Our target is YdbC, a putative oxidoreductase. The site is a surface made mostly of loops, where glycines, prolines and aromatic side chains lie among charged and polar groups.

Here is the target: MSTTTSHATTSNDGATTATGSGTFRLGGDLPVTRLGFGAMRITGPGIWGPPANPDEARAVLRRAVELGVTFIDTADSYGPHVSEDLIAEALYPYPDDLVIATKGGLTRQGPNRWTPVARPAYLRQQVEMSLRRLRLDRIDLYQLHRIDPDTPVEDSLGELRALQQEGKIRHIGLSEVSVAELAHARTLVPIVSVQNRYNLVHRTAEDLLDYATRENIAFIPWDPVSTGRLAQPGGVLDTAARDHVASPVQLALAWLLRRSPTMLPIPGTSSVAHLEENIAAAAIDLTDKEFADLAQLGS

And here is our starting binder, a helical miniprotein of 78 residues: MSKRSSEEEQDEEERKIMIEMIKEALEEVESESEKELLEKMLKEVEEDPEAFRYSMSELIAIVYRLQLEILRRRRRRR

In silico complex, binder last:
């Protein structure tokens, strides 16, 4: 029973599952289905406060897991605290194969306002509070949300390493770093993931993605699908989607999955229908020509 | 029905937040290229109620950088 339902490309109700996106092993030892879920969008406007419909937010989380998502990205700063609470409310007790990645080191001053704070004492407190909110004894992936310009990164990472040695964190990742910053951090502690903005039309992190690919480090794109100007009616992705009988969102996600074997897209939504649309991208097999054509839309 | 009404309420609030963020960023931004981008965003969001959906990521990146720079100036007391 359990071994067949989580591996199926179609769920029992006919919806596409995430399993077609493949598997990546975080840190070499922790498997995740590559198409994941990002929890930023299940909070309120400006990533501040609760969502308008918390019942639907919980339904989205349950549906993601039901459709084979095993990697959920969240942060203590989403809400703040709201996304972690919703995850625990919706999913606890967790399936054995579910990996919850959270973050610390970015504080909130209102809607869409963010300030880095990554002093050791603060990070330790935030790890403890994330464990409490998520009802976990250990966080499988903890990401330093931002390097704090007021704290030597060595101090921040040293504290996370100590928490790792205490058994409170399994793997450590970074967010919004350069190649040089990632390379430096790796001389201090093992780093298994990096999360930066990246999509078809925003490729500033291309060198970081290539570095992560070579080093077998997970690359987690935030904002993996810009559904904005390119996806609107008559836009570039909309035209290509009609030609390929797929939505622009699905093509953007399929492109990311094809771009690198270490790519772990985390599209987020507050709608069960949009979640199902996102996950259906796992079944899209782009040809070499289709991949190249889509890549040119962003250049 | 109520699901769509709830989404419309959240979308409307997000749009209002975006407009306010853009206006505040315009008062602080020094880069001419970022100023031009922000002015374009503001016009698009004011003219098209759906435009907020595709510009928010760019806006967040600009606002974060500006907020960090403002905090650095205040800490230097200059």

The binder's first helix lies against target P45 and P111, while its third reaches target W114, P116 and D150. Every structure and binding verdict here comes from computation, not experiment. We compare each variant with the best design so far, called the reference, and all mutations are in the binder.

## Variant 1: positions 21 and 57

We begin with M21->I and S57->F. The methionine rests against target N112, and the serine hydrogen-bonds to target D223. This variant underperforms in silico, and no reliable pose emerges. A phenyl ring may be too bulky beside D223, though we cannot separate its effect from the isoleucine's.

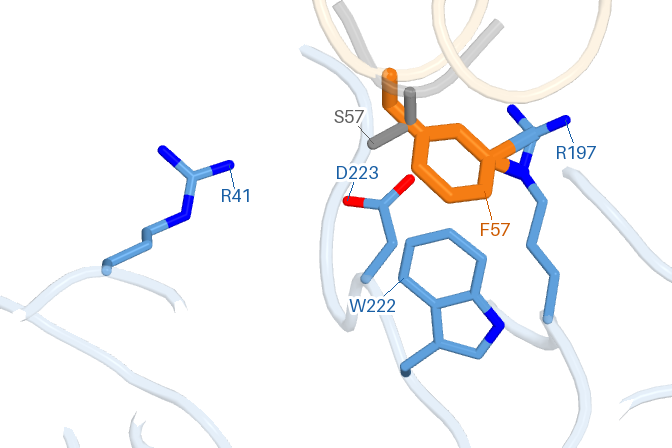
S57->F is shown near target R197, W222 and D223, with the old side chain gray, the new one orange and target residues blue. The close-ups each come from a single predicted structure, whose polar contacts are dashed; a bond that most other predictions lack is treated as absent in the text.

## Variant 2: positions 7 and 10

Next come E7->D and Q10->W. E7 sits near the like-charged target E56, while Q10 touches target P45 and hydrogen-bonds to the backbone of target A52. The pair is predicted to boost binding greatly and becomes the reference.

D7 forms a salt bridge with target R41 and hydrogen bonds with target T269, S270 and H274. W10 lies against target R41, G44, P45 and I47, and hydrogen-bonds to the target backbone at T43. The shorter acid seems to trade repulsion for a polar niche while the indole covers the loop, and either could drive the gain.

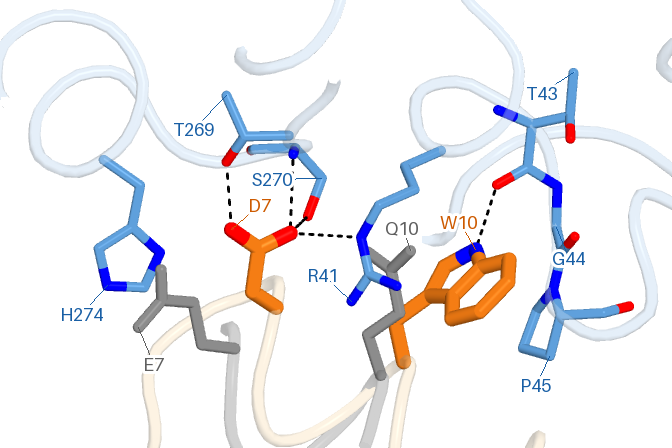
Q10->W and E7->D appear with target R41, P45, T269, S270 and H274, the old binder overlaid on the new pose.

## Variant 3: positions 55 and 59

S55->N and L59->A change third-helix residues that make no lasting contact with the target. By the score, the result is far inferior, and its placement is uncertain. Contacts don't explain this, but the original residues may support the binder's own fold.

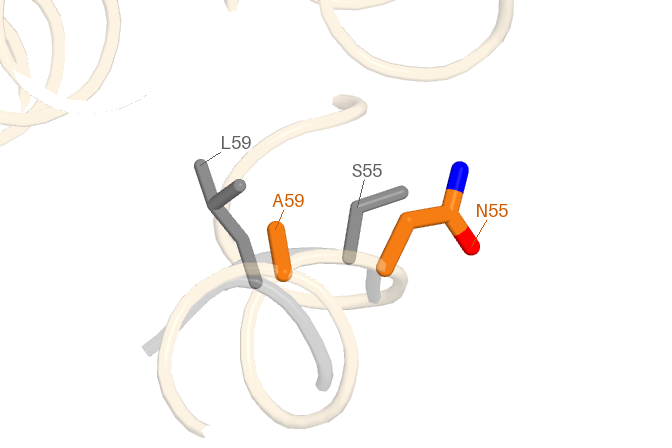
S55->N and L59->A are overlaid on the earlier pose, with no target residue near enough to draw.

## Variant 4: positions 14 and 75

Now take E14->M and R75->K. E14 hydrogen-bonds to target N112 and the backbone of target G46, and R75 pairs with target D150. Predicted binding diminishes sharply. Both mutations alter polar contacts, but without a trustworthy pose we cannot assign a cause.

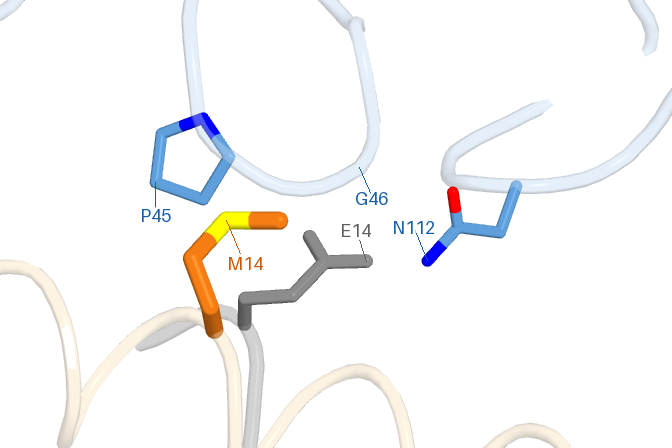
E14->M is overlaid on the earlier pose beside target P45, G46 and N112.

## Variant 5: positions 14 and 61

Here E14->M, again replacing the glutamate bonded to target G46 and N112, joins A61->E, at a position with no stable target contact. The combination outperforms the reference in silico and replaces it.

M14 nestles against G46 and N112, so those hydrogen bonds are evidently dispensable in this setting. E61 forms a salt bridge with target R197, which plausibly outweighs the nearby negative charge of target E176.

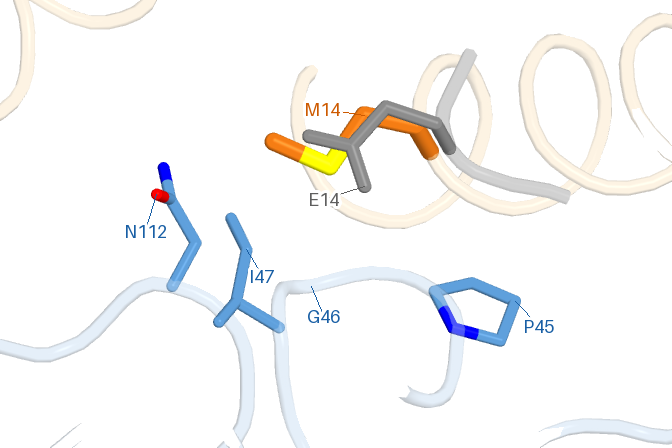
E14->M is shown among target P45, G46, I47 and N112.

## Variant 6: positions 63 and 64

With V63->A and Y64->Q, we replace a valine that grazes target N112 and a tyrosine that leans on target L106 and W114. This design is inferior by the score. A63 has no lasting contact, and Q64 rests on target P116 instead. A flexible amide is probably a poor substitute for a ring on that hydrophobic patch, although losing the valine may contribute.

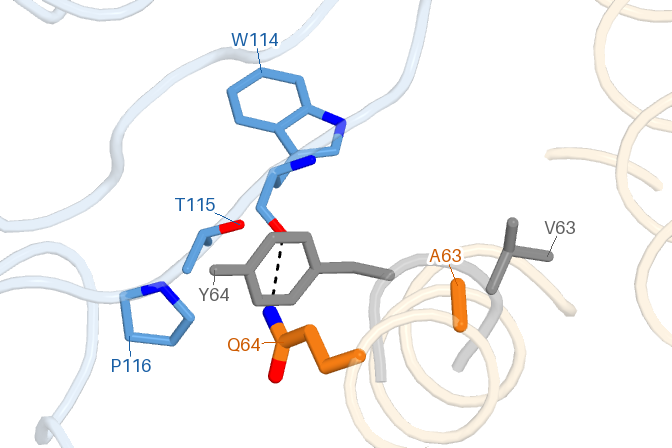
Y64->Q and V63->A appear with target W114, T115 and P116, the old binder overlaid on the new pose.

## Variant 7: positions 21 and 57

The mutations are M21->Q and S57->G. In the reference, M21 touches target N112 and R113, while S57 touches target W222 and hydrogen-bonds to target D223. Together they are predicted to boost binding, and we carry both forward.

Q21 hydrogen-bonds to N112 and to the target backbone at P111 and N112, while G57 only brushes the surface. The amide likely suits the loop's exposed polar groups. Alongside variant 1, this also suggests that position 57 has little room.

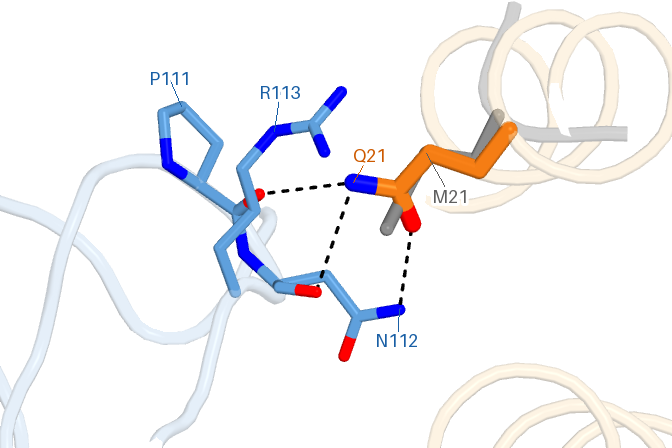
M21->Q is shown with target P111, N112 and R113.

## Variant 8: positions 5 and 6

Near the binder's amino terminus we have S5->D and S6->P. S5 skims target H274, and S6 hydrogen-bonds to target S270. The score is essentially unchanged, so the reference stays. D5 gains a hydrogen bond to H274, while P6 gives up the serine's bond and rests on target S271. These exchanges may cancel, or simply matter little.

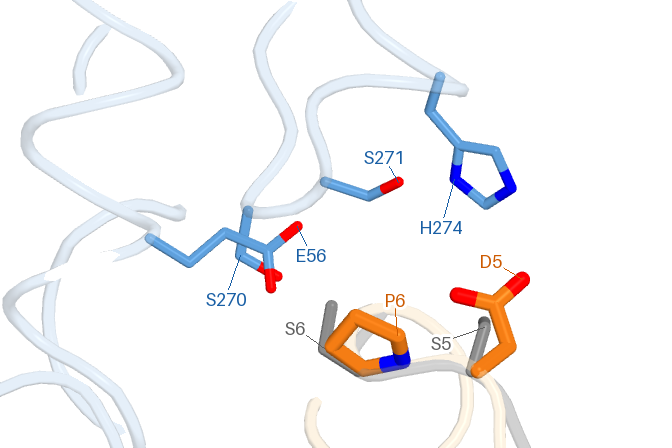
S6->P and S5->D are shown near target E56, S270, S271 and H274.

## Variant 9: positions 11 and 61

D11->A and E61->F replace acids that form salt bridges with target R41 and R197, respectively. E61 also touches target W222. In silico, this variant underperforms. A11 loses contact, and F61 lies against R197 and W222 without a charge to offer. Pairing with these arginines appears to matter, though we cannot say which bridge matters more.

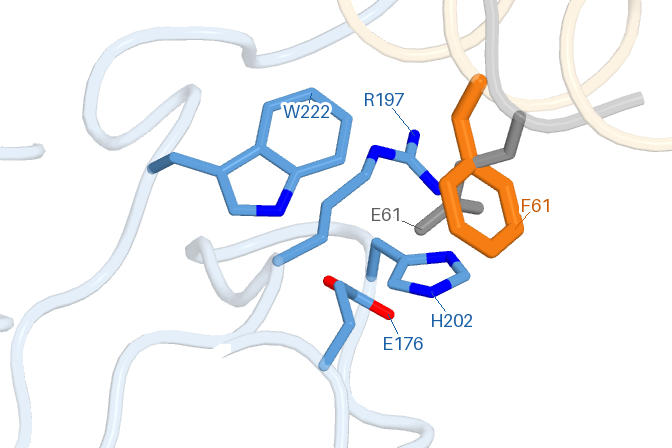
E61->F is shown with target E176, R197, H202 and W222.

## Variant 10: positions 60 and 75

Consider I60->M with R75->K. I60 lightly touches target N112 and W222, and R75 bridges to target D150. The variant ties with the reference in silico and is not kept. M60 makes only glancing contacts, and K75 loses the bridge. That bridge therefore looks optional here, and the lysine alone is an unconvincing explanation for variant 4.

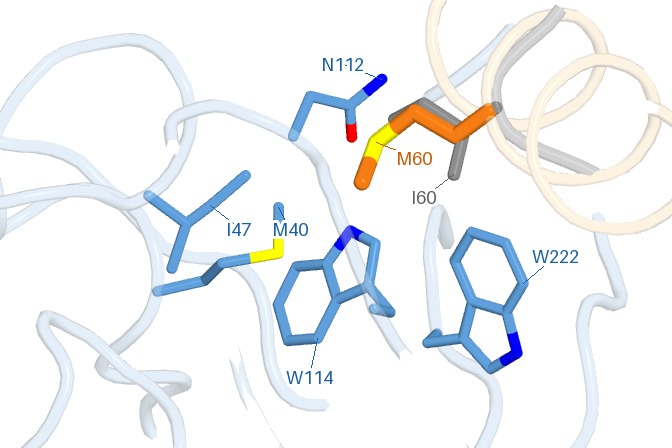
I60->M appears among target M40, I47, N112, W114 and W222.

## Variant 11: positions 5 and 74

We now combine S5->D, at the serine skimming target H274, with R74->E, which has no regular partner on the target. Predicted binding holds about level, and we retain the reference. D5 again hydrogen-bonds to H274, while E74 stays out of contact. An extra bond at this loose end seems to add little.

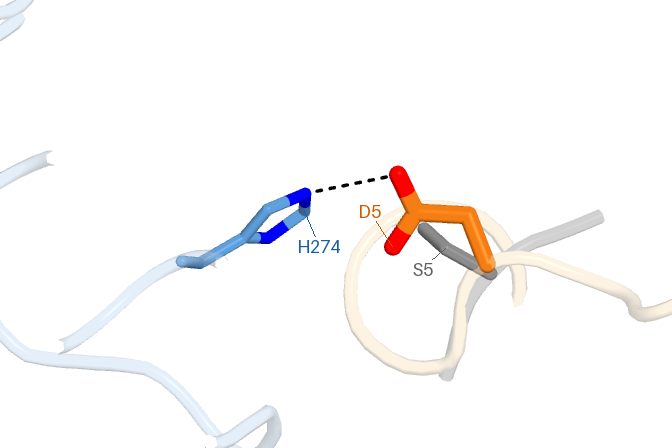
S5->D is shown beside target H274.

## Variant 12: positions 6 and 13

S6->P replaces the serine bonded to target S270, and E13->G removes a side chain resting on target P45. The design is comparable by the score, leaving the reference in place. P6 lies against target S270 and S271, and G13 scarcely reaches P45. Neither original side chain appears essential.

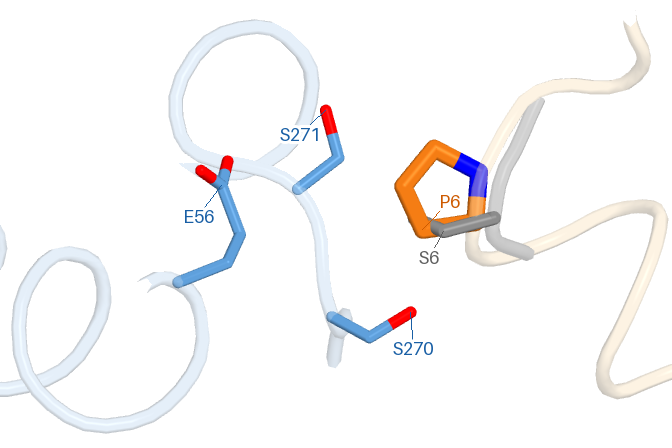
S6->P is shown near target E56, S270 and S271.

## Variant 13: positions 13 and 64

E13->F and Y64->L alter the glutamate against target P45 and the tyrosine against target L106 and W114. They are predicted to diminish binding substantially. F13 still touches P45, while L64 keeps W114 but loses L106. Together with variant 6, this suggests that the patch needs tyrosine's reach and flat ring, although F13 could share the blame.

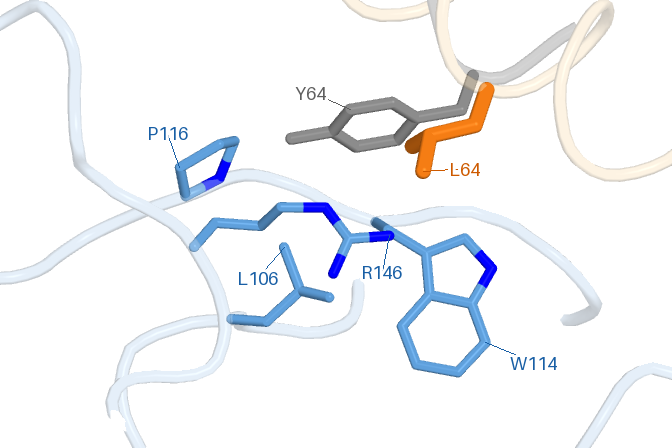
Y64->L appears with target L106, W114, P116 and R146.

## Variant 14: positions 7 and 67

Here we make D7->S and Q67->T. D7 engages target R41, T269, S270 and H274, whereas Q67 only grazes target N112 and R113. The score marks this variant as inferior. S7 and T67 make only faint contacts. The likelier cause is at position 7, since a small neutral hydroxyl cannot replace the carboxylate's salt bridge and network of hydrogen bonds.

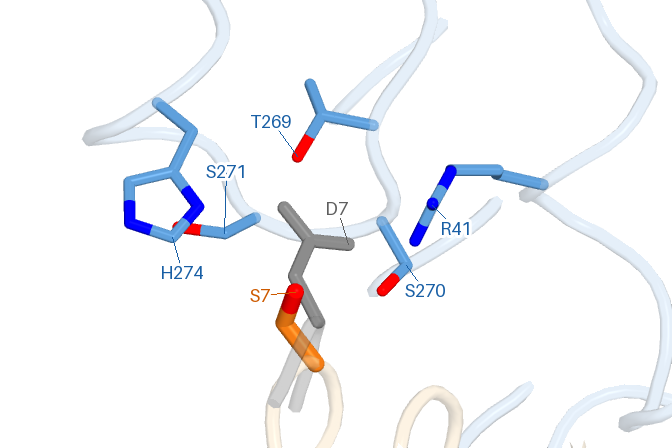
D7->S is shown with target R41, T269, S270, S271 and H274.

## What this target wants

The best design is variant 7, carrying E7->D, Q10->W, E14->M, M21->Q, S57->G and A61->E. It far outperforms the start in silico, with a confidently modelled interface.

Its sequence is: MSKRSSDEEWDEEMRKIMIEQIKEALEEVESESEKELLEKMLKEVEEDPEAFRYSMGELIEIVYRLQLEILRRRRRRR

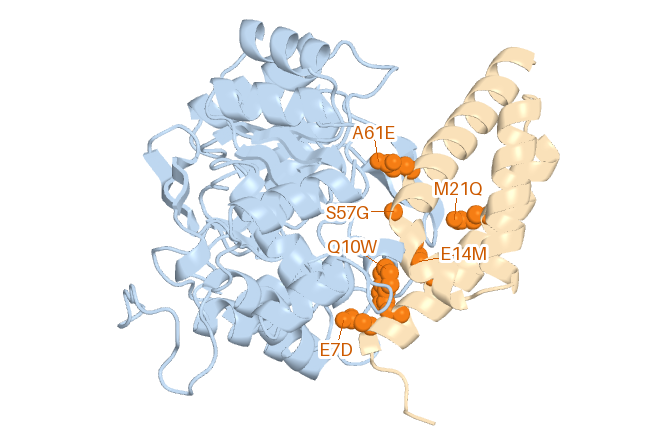
The final complex shows the target in pale blue, the binder in pale orange and the side chains changed from the start as orange spheres.

Because mutations came in pairs, preferences at single positions remain inferences. On the binder's first helix, the predictions favor aspartate at 7 for the polar niche around target R41 and S270, with another acid at 11. They favor tryptophan at 10 over the target's P45 loop and an amide at 21 for target P111 and N112. Methionine at 14 fits when accompanied by E61.

On the third helix, they favor a tiny residue at 57, glutamate at 61 facing target R197, and tyrosine at 64 against target L106 and W114. Binder positions 5, 6, 60 and 74 look more forgiving.

The predictions argue against neutralizing the acids that face target R41 and R197, adding bulk at 57, or replacing the ring at 64. They also advise care with binder S55 and L59, which appear to matter even without steady contact with the target.